# Design review: a minibinder against a Kosmotoga anti-sigma-factor antagonist

The starting design was a 69-residue minibinder that laid its first and third helices across a largely helical face of an anti-sigma-factor antagonist from Kosmotoga.

Target sequence: MFSFKVVDEKFAIISVEERSRITGKIPAEFKKWFESKKLDTYKAVILDGRNIEFVDSMGIASFISLYKILSQKNIPFAVCGLNSEVRNLFKLLKLDKIFVMDCNSPEDFIKNLGDDSHD

Starting binder: QDEEEVIEEFIKALIELLKELAPNSKKGVSKEIEAAEELFEEYEKGKGDPEDLKKILDKLLRILPKVVQ

Predicted complex (target, then binder):
């Protein structure tokens, strides 16, 4: 199941609460869940991928769907902490050129925004 | 039933993304996007098999790395 917390009243961090394969009904559940959360009101949205063990095409599409909503308001979408297999799949699909993925953790991503050179 | 509606929404979002990333670039890639759109339109007209939605989604995902450099 998905949850989120807010850091500094600015950043939403999405967590996967248990080791999960993002397959089956989970991609649709994620879409319904994130649509209920008004994530497009934050300065950035970070998916903490530490518990993601596998992602199929529906799971990828659900992440792209969230990205599309955020990109309409120029809100960066970060995906951090992916294991090597999932990270390699995302790189094969060039999602590393679309999502911010050069972060090992949500805290690492937020630190990099604090070092923002332009705002 | 609800999952089919979700897949359709995912397909629409992915088509929009692909067009934003490669509006007039490579002709071969544009033909692949158009072919996927035509398959989706045939599904919407009730002439496609519901299982074709996942095939359309997979096709669009294979196009994505070709439009992102």
């Amino acid at each position: 199941m998905f949850s989120f917390k807010v850091v500094d009243e600015k950043f939403a961090i999405i967590s996967v609460e248990e080791r999960s394969r993002i397959t089956g009904k989970i991609p649709a559940e994620f879409k319904k869940w994130f649509e209920s959360k008004k994530l497009d009101t934050y300065k950035a949205v970070i998916l903490d991928g530490r518990n993601i063990e596998f992602v199929d095409s529906m799971g990828i599409a659900s992440f792209i769907s969230l990205y599309k909503i955020l990109s309409q308001k120029n809100i960066p979408f970060a995906v951090c902490g992916l294991n090597s297999e999932v990270r390699n799949l995302f790189k094969l699909l060039k999602l590393d050129k679309i999502f911010v993925m050069d972060c090992n953790s949500p805290e690492d991503f937020i630190k990099n925004l604090g070092d923002d050179s332009h705002d | 039933q609800d999952e089919e509606e979700v897949i359709e929404e995912f397909i629409k979002a992915l088509i929009e993304l692909l067009k934003e990333l490669a509006p007039n670039s490579k002709k071969g890639v544009s033909k692949e996007i158009e072919a996927a759109e035509e398959l989706f339109e045939e599904y919407e007209k009730g002439k496609g098999d519901p299982e074709d939605l996942k095939k359309i989604l997979d096709k669009l995902l294979r196009i994505l790395p070709k439009v992102v450099q």

On binder helix 1, Phe10 sat among target Pro27, Lys31, Met58, Ala61, Ser62 and Ser65, while Asp2, Glu9 and Glu20 formed salt bridges with target Lys32, Lys31 and Lys68, respectively. On helix 3, Leu57 and Leu61 covered the area around target Ser57, and binder Leu64, Pro65 and Val68 met the target stretch from Leu93 to Ile98.

All structures and outcomes here were computed, not measured, and real binding may differ. Each step altered the best design so far, and its substitutions were dropped unless noted as kept.

## Step 1

Changing binder glutamate 3 to methionine, leucine 57 to isoleucine and aspartate 58 to glutamate increased predicted affinity over the start, and all three were kept.

Glu3 had only grazed target Lys25, whereas Met3 lay against target Lys25 and Ala28, plausibly burying more nonpolar surface. Ile57 still covered target Ser57, Met58 and Ala61, while Glu58 gave up a hydrogen bond to target Ser57. Binder Ala13 and Leu17 also gained contact with target Lys68 and Tyr67, respectively. No single substitution could be credited.

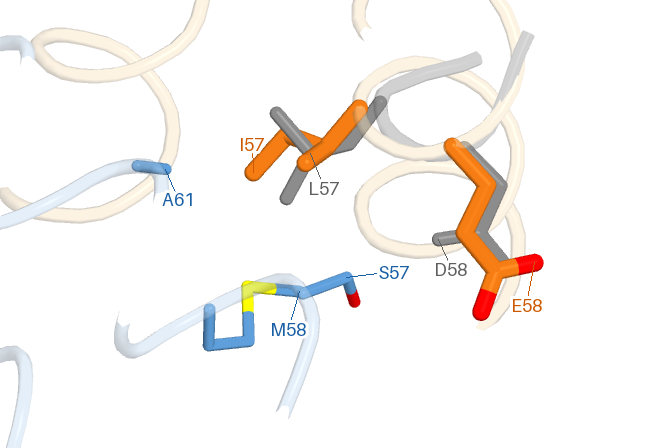
Leucine 57 to isoleucine and aspartate 58 to glutamate (old side chains gray, new orange) beside target Ser57, Met58 and Ala61 (blue). Throughout, dashed lines are the polar contacts of just the one model drawn; the text counts only contacts that most of the models share.

## Step 2

The predicted outcome for glutamate 16 to asparagine, leucine 53 to valine, leucine 64 to proline and valine 68 to isoleucine was a large loss against the best design so far.

The variant could not be placed reliably. Glu16 had formed a salt bridge with target Lys68, which asparagine cannot make. Leu64 had touched target Leu95, and proline there may have distorted helix 3.

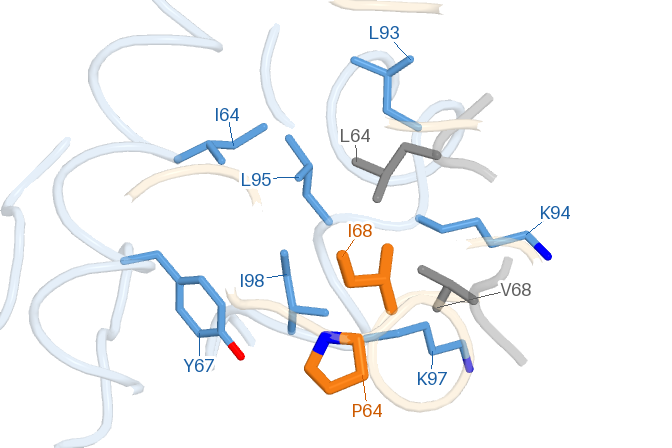
Valine 68 to isoleucine and leucine 64 to proline, overlaid on the earlier pose near target Lys94, Leu95 and Lys97.

## Step 3

With glutamate 16 to aspartate, lysine 54 to glutamate, proline 65 to alanine and valine 67 to alanine, the binder was expected to bind far more weakly.

Glu16 had paired with target Lys68, Lys54 had rested on target Met58, and Pro65 on target Leu93 and Lys94. Aspartate's shorter reach may have mattered, but no dependable structure emerged to show it.

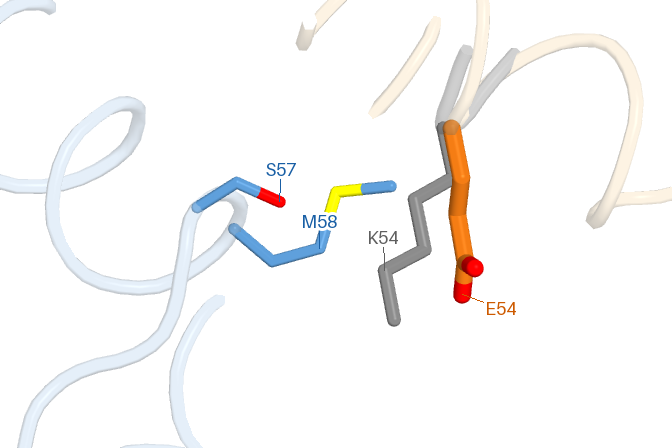
Lysine 54 to glutamate, overlaid on the earlier pose near target Ser57 and Met58.

## Step 4

Changing aspartate 2 to phenylalanine, glutamate 9 to proline, leucine 61 to isoleucine and glutamine 69 to leucine sharply decreased predicted affinity.

The binder's placement became uncertain. Proline was a plausible cause, since it removed the charge that Glu9 had offered target Lys31 and tends to break helices.

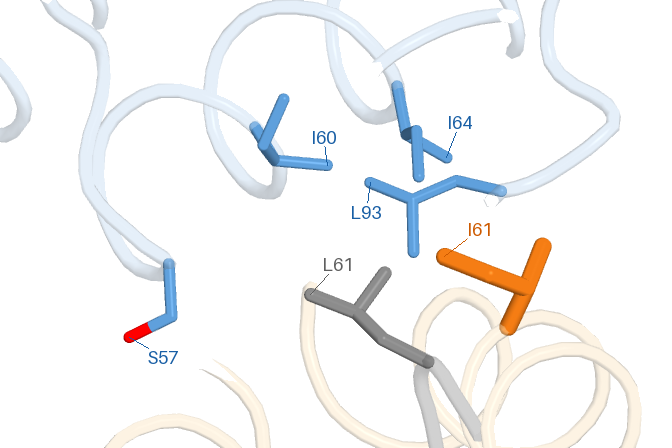
Leucine 61 to isoleucine beside target Ser57, Ile60, Ile64 and Leu93.

## Step 5

For leucine 21 to lysine, lysine 54 to glutamate and proline 65 to alanine, the computed result was a heavy loss.

No convincing complex formed. The last two substitutions recurred from step 3. Binder Leu21 had no lasting target contact, so any harm from lysine there may have come through the binder's own fold.

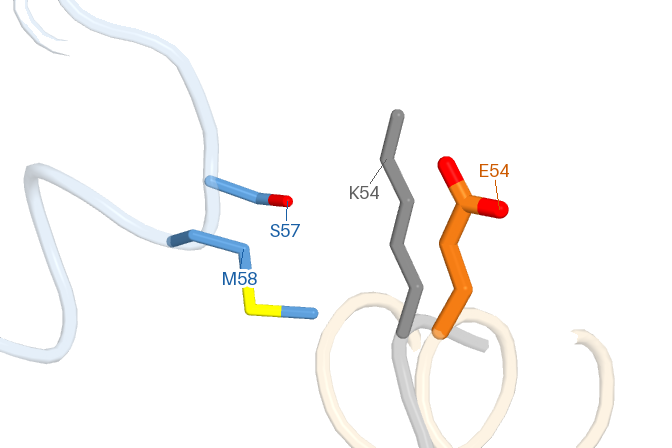
Lysine 54 to glutamate, superimposed on the earlier pose beside target Ser57 and Met58.

## Step 6

The variant with glutamate 9 to asparagine, leucine 61 to glycine and glutamine 69 to arginine was predicted to bind much more weakly.

Its pose was unresolved. Asparagine could not keep the salt bridge to target Lys31, and glycine, a poor helix former, removed the side chain that had covered target Ser57 and Ile60.

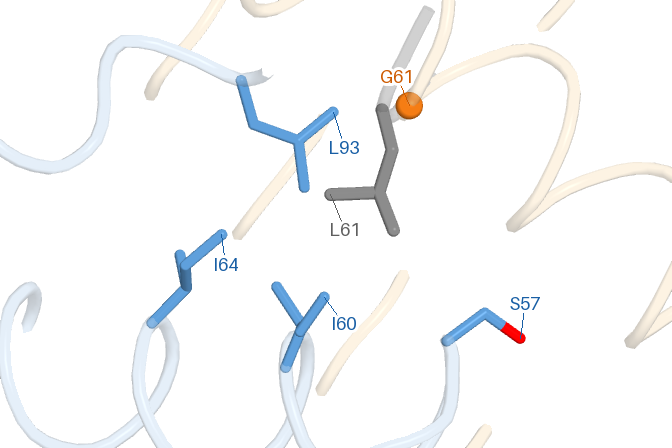
Leucine 61 to glycine, overlaid on the earlier pose near target Ser57 and Ile60.

## Step 7

Changing aspartate 2 to methionine, isoleucine 7 to alanine, phenylalanine 10 to asparagine and valine 68 to leucine increased predicted affinity, and all four were kept.

Where Phe10 had offered only packing, Asn10 hydrogen-bonded to target Lys31, Ser62 and Ser65 while staying against Ala61. A small amide plausibly suited that polar patch. Asp2 had only brushed target Lys32, but Met2 stretched along target Ala28, Glu29 and Lys32. Leu68 kept target Lys94 and Lys97 and also reached Ile98.

Ala7 largely withdrew from target Met58, and binder Glu16 replaced Ala13 in nestling against target Lys68. The gain belonged to the set as a whole.

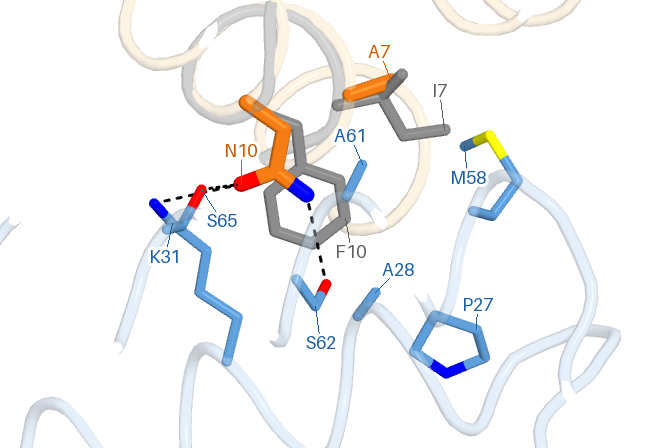
Phenylalanine 10 to asparagine and isoleucine 7 to alanine beside target Lys31, Met58, Ser62 and Ser65.

## Step 8

The modelled outcome for asparagine 10 to leucine, leucine 14 to tyrosine, leucine 17 to methionine and glutamine 69 to histidine was a large loss.

No trustworthy pose remained. Leucine could not reproduce the hydrogen bonds of binder Asn10, and tyrosine may have been too bulky where Leu14 had met target Ile64.

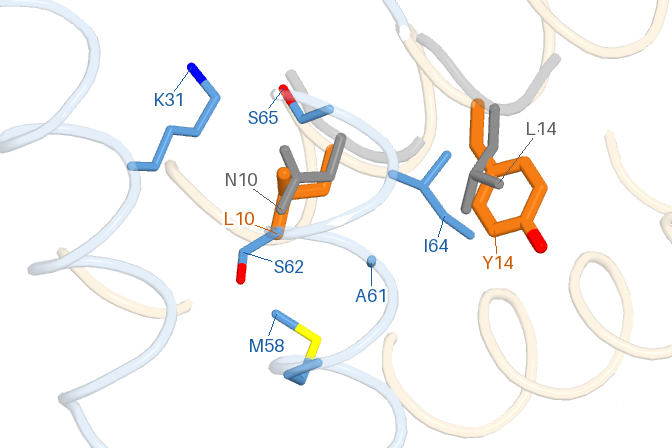
Asparagine 10 to leucine and leucine 14 to tyrosine beside target Lys31, Ser62, Ile64 and Ser65.

## Step 9

With methionine 3 to leucine, asparagine 10 to methionine, glutamate 16 to lysine and glutamate 58 to serine, expected binding was far weaker.

The geometry was uncertain, but the amide of binder Asn10 was gone, and Lys16 put a like charge where glutamate had attracted target Lys68. Either could have contributed.

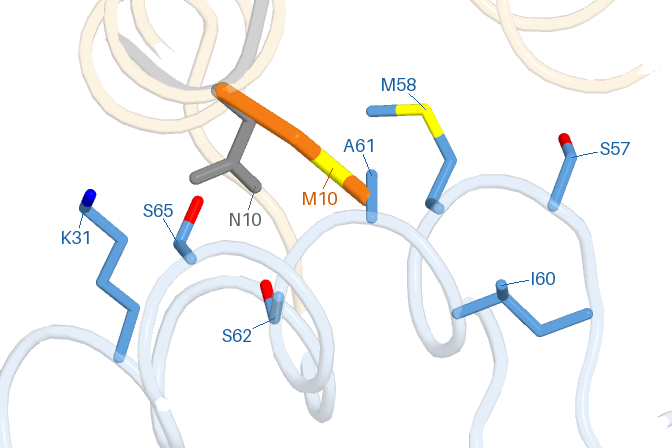
Asparagine 10 to methionine, overlaid on the earlier pose near target Lys31, Ser62 and Ser65.

## Step 10

Changing methionine 2 to arginine, alanine 7 to tryptophan, glutamate 16 to glutamine and isoleucine 57 to tyrosine greatly decreased computed affinity.

The variant found no clear seat. Ala7 and Ile57 had both bordered target Met58, so two large rings may have crowded it. Glutamine also lacked the charge to pair with target Lys68.

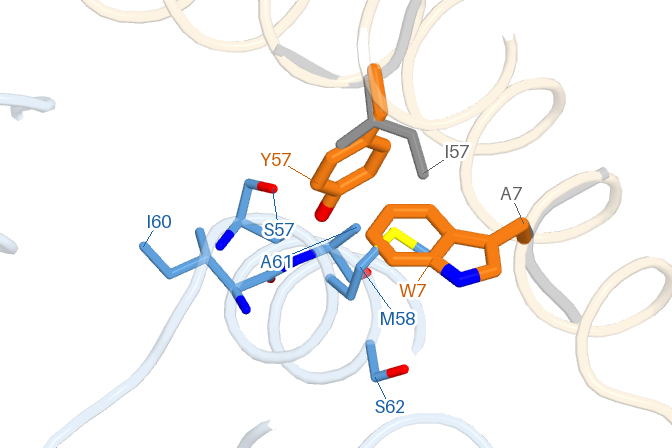
Isoleucine 57 to tyrosine and alanine 7 to tryptophan, overlaid on the earlier pose near target Ser57, Met58 and Ala61.

## Step 11

For valine 6 to alanine, lysine 54 to glutamate and proline 65 to alanine, the predicted outcome was roughly a wash, and the best design so far stood.

Ala6 kept target Ala28 but lost Lys31 and Lys32, and binder Ala65 kept target Leu93 but lost Lys94. Glu54 still lay on target Met58, though near the like-charged Asp56. Binder Met3, Ala7 and Asn10 settled against target Gly24, Met58 and Lys31, respectively, perhaps compensating, although the hydrogen bond to target Ser62 disappeared.

Tolerance of binder Glu54 and Ala65 cast suspicion on their companion substitutions in steps 3 and 5, though the surrounding design had since changed.

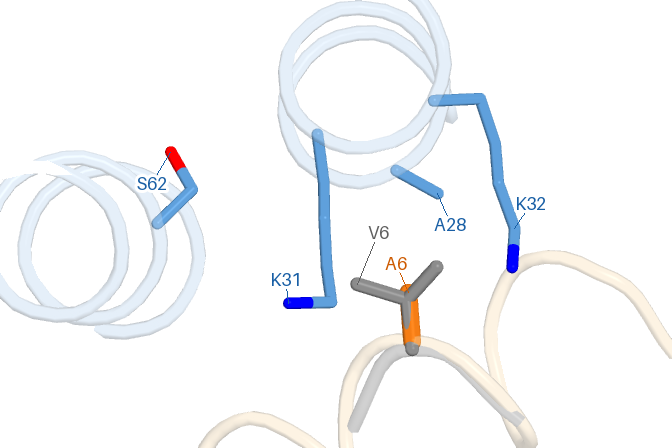
Valine 6 to alanine beside target Ala28, Lys31 and Lys32.

## Step 12

The variant with glutamate 5 to tryptophan, isoleucine 57 to phenylalanine and leucine 61 to phenylalanine was expected to bind much more weakly.

It could not be positioned with confidence. Glu5 had only skimmed target Lys32, but binder Ile57 and Leu61 had sat directly on the helix bearing target Ser57, where rings may not have fitted.

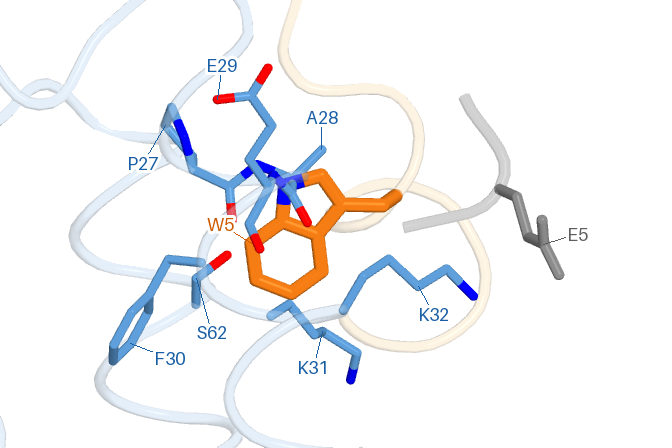
Glutamate 5 to tryptophan, overlaid on the earlier pose near target Ala28, Lys31 and Lys32.

## Step 13

Changing valine 6 to isoleucine, leucine 61 to phenylalanine, leucine 64 to tyrosine and proline 65 to glycine steeply decreased predicted affinity.

The binder adopted a different pose. Phe61 met target Lys94 instead of Ser57 and Ile60, and binder Tyr64 lay against target Leu93, hydrogen-bonding to its backbone. Binder positions 6 and 65 lost steady contact, and the new interactions apparently did not make up for the old.

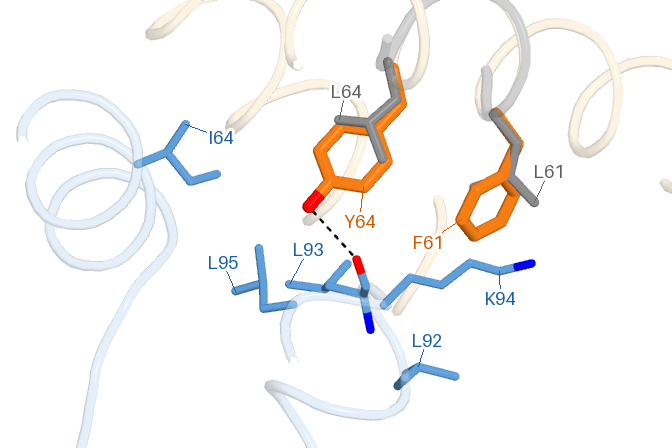
Leucine 61 to phenylalanine and leucine 64 to tyrosine near target Leu93 and Lys94, with the old binder overlaid on the new pose.

## Step 14

The computed result for leucine 14 to valine, glutamate 16 to tyrosine and leucine 64 to aspartate was a severe loss.

With no reliable structure, several causes remained possible. Valine had less reach toward target Ile64, tyrosine could not form a salt bridge with target Lys68, and aspartate brought charge near the nonpolar target Leu93 and Leu95.

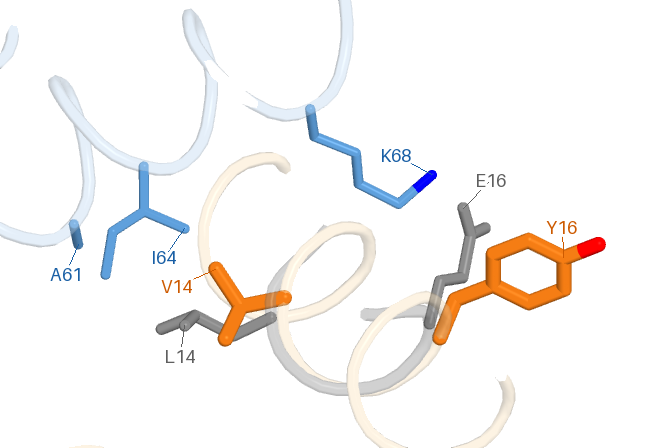
Leucine 14 to valine and glutamate 16 to tyrosine, overlaid on the earlier pose near target Ile64 and Lys68.

## Step 15

With alanine 7 to valine, leucine 14 to tyrosine and glutamate 16 to lysine, modelled binding was far weaker.

The pose was again doubtful. Two suspected problems from steps 8 and 9 recurred together: bulk against target Ile64 and positive charge facing target Lys68.

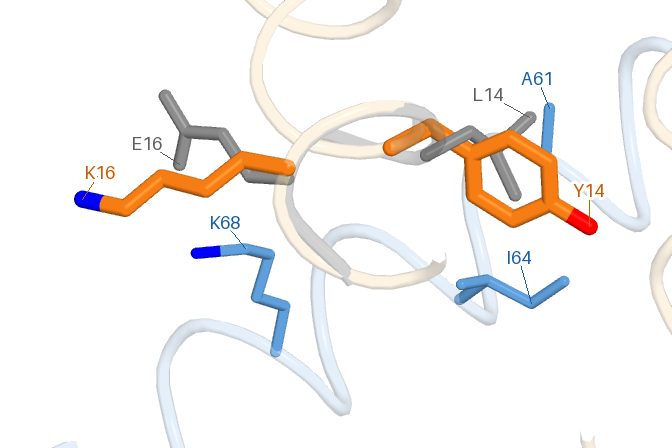
Leucine 14 to tyrosine and glutamate 16 to lysine, overlaid on the earlier pose near target Ile64 and Lys68.

## Step 16

Changing glutamate 5 to lysine, asparagine 10 to aspartate and proline 65 to alanine left predicted affinity about level with the best design so far, which was retained.

Asp10 formed a salt bridge with target Lys31 and kept both the target Ala61 contact and the Ser65 hydrogen bond, though not the one to Ser62. That charge pairing may have offset lost contacts at binder Met2, Val6 and position 65. Binder Lys5 did not steadily engage the target.

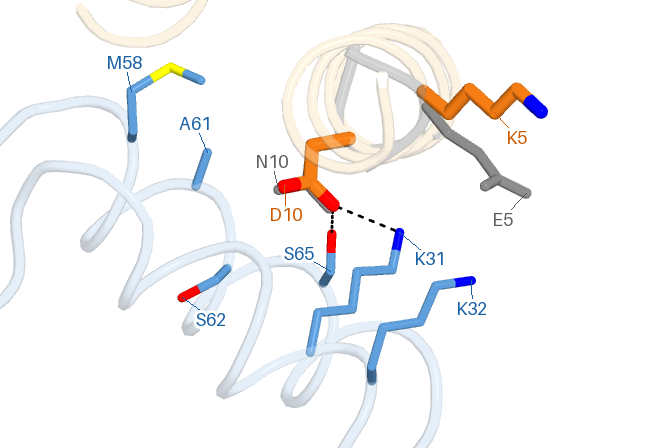
Asparagine 10 to aspartate and glutamate 5 to lysine beside target Lys31, Lys32, Ser62 and Ser65.

## Step 17

For methionine 2 to leucine, lysine 54 to threonine, glutamate 58 to tyrosine and leucine 61 to tyrosine, the prediction was a large loss.

No well-defined complex emerged. Glu58 and Leu61 had both bordered target Ser57, where two tyrosines may have been too large, and threonine may have fallen short of target Met58.

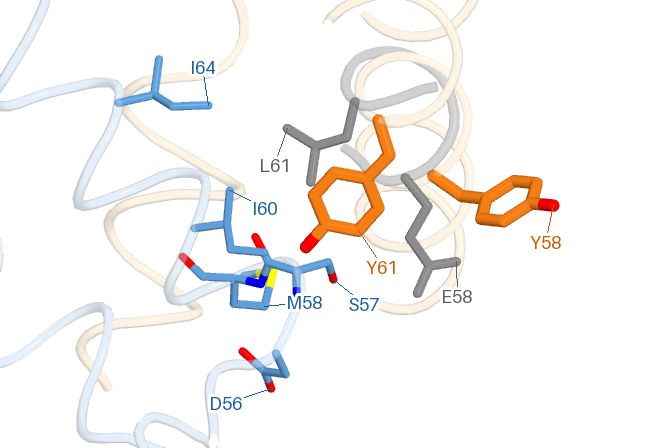
Leucine 61 to tyrosine and glutamate 58 to tyrosine, overlaid on the earlier pose near target Asp56, Ser57 and Ile60.

## Step 18

The variant with methionine 3 to tryptophan, asparagine 10 to serine, isoleucine 57 to leucine and proline 65 to leucine was predicted to bind far more weakly.

Its placement was unreliable. Leucine had served at binder position 57 initially, making it a less likely cause. Serine may have been too short to span target Lys31, Ser62 and Ser65, or tryptophan too large beside target Lys25.

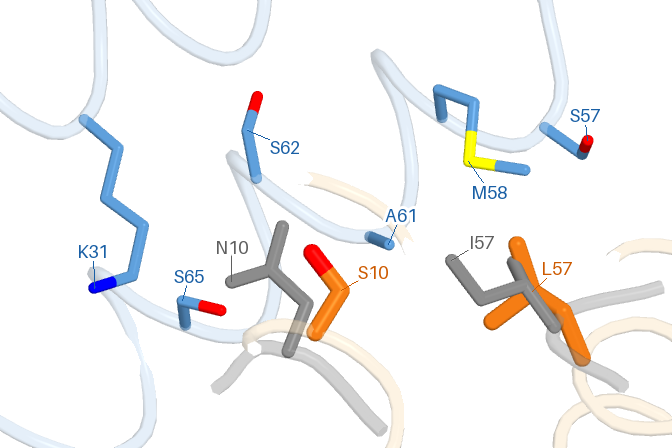
Asparagine 10 to serine and isoleucine 57 to leucine beside target Lys31, Met58, Ser62 and Ser65.

## Step 19

Changing valine 6 to glutamine, leucine 14 to tryptophan and glutamine 69 to tryptophan greatly decreased expected affinity.

The binder had no settled position. Polar glutamine replaced a compact contact with target Ala28, Lys31 and Lys32, and tryptophan at binder position 14 may have crowded target Ile64.

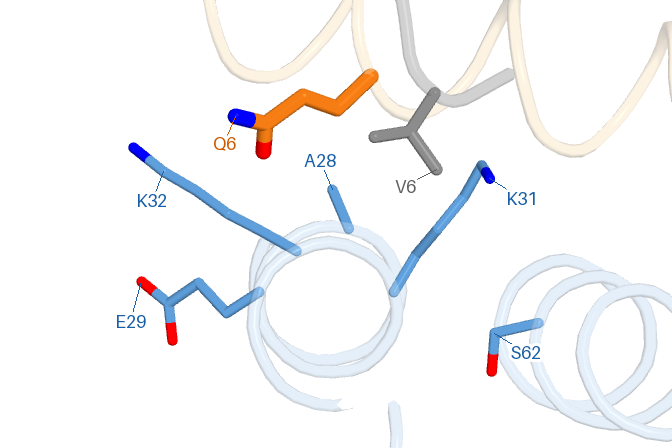
Valine 6 to glutamine beside target Ala28, Lys31 and Lys32.

## The resulting design and what the target wants

The best design overall came from step 7 and included the substitutions of step 1. It was predicted to bind better than the start, with a confidently modelled interface.

Final binder: QMMEEVAEENIKALIELLKELAPNSKKGVSKEIEAAEELFEEYEKGKGDPEDLKKIIEKLLRILPKVLQ

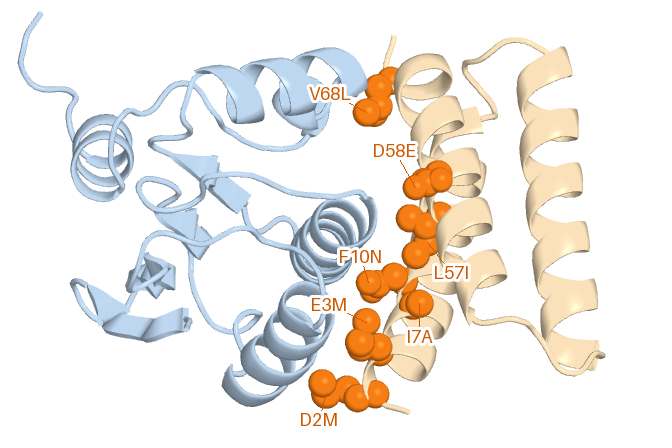
The whole final complex, with the target pale blue, the binder pale orange and side chains that differ from the start as orange spheres.

On binder helix 1, the predictions favored methionines at positions 2 and 3 and a small nonpolar residue at 6, lying along the target from Lys25 to Lys32. Position 10 suited asparagine or aspartate, facing target Lys31 and the nearby serines. Binder Glu9 and Glu16 supplied negative charge for target Lys31 and Lys68, while binder Leu14 and Leu17 covered target Ile64, Tyr67 and Lys68.

On helix 3, they favored aliphatic side chains: Ile57 and Leu61 against the target from Ser57 to Ala61, and binder Leu68 against target Lys94, Lys97 and Ile98. Binder Lys54 and Pro65 added contact with target Met58 and Leu93, but tolerated glutamate and alanine, respectively, in the final background.

The predictions argued against aromatic rings at binder positions 14, 57 and 61, replacing Glu16, and introducing proline or glycine into the helices. Because every step combined substitutions, these preferences remained inferences rather than isolated effects.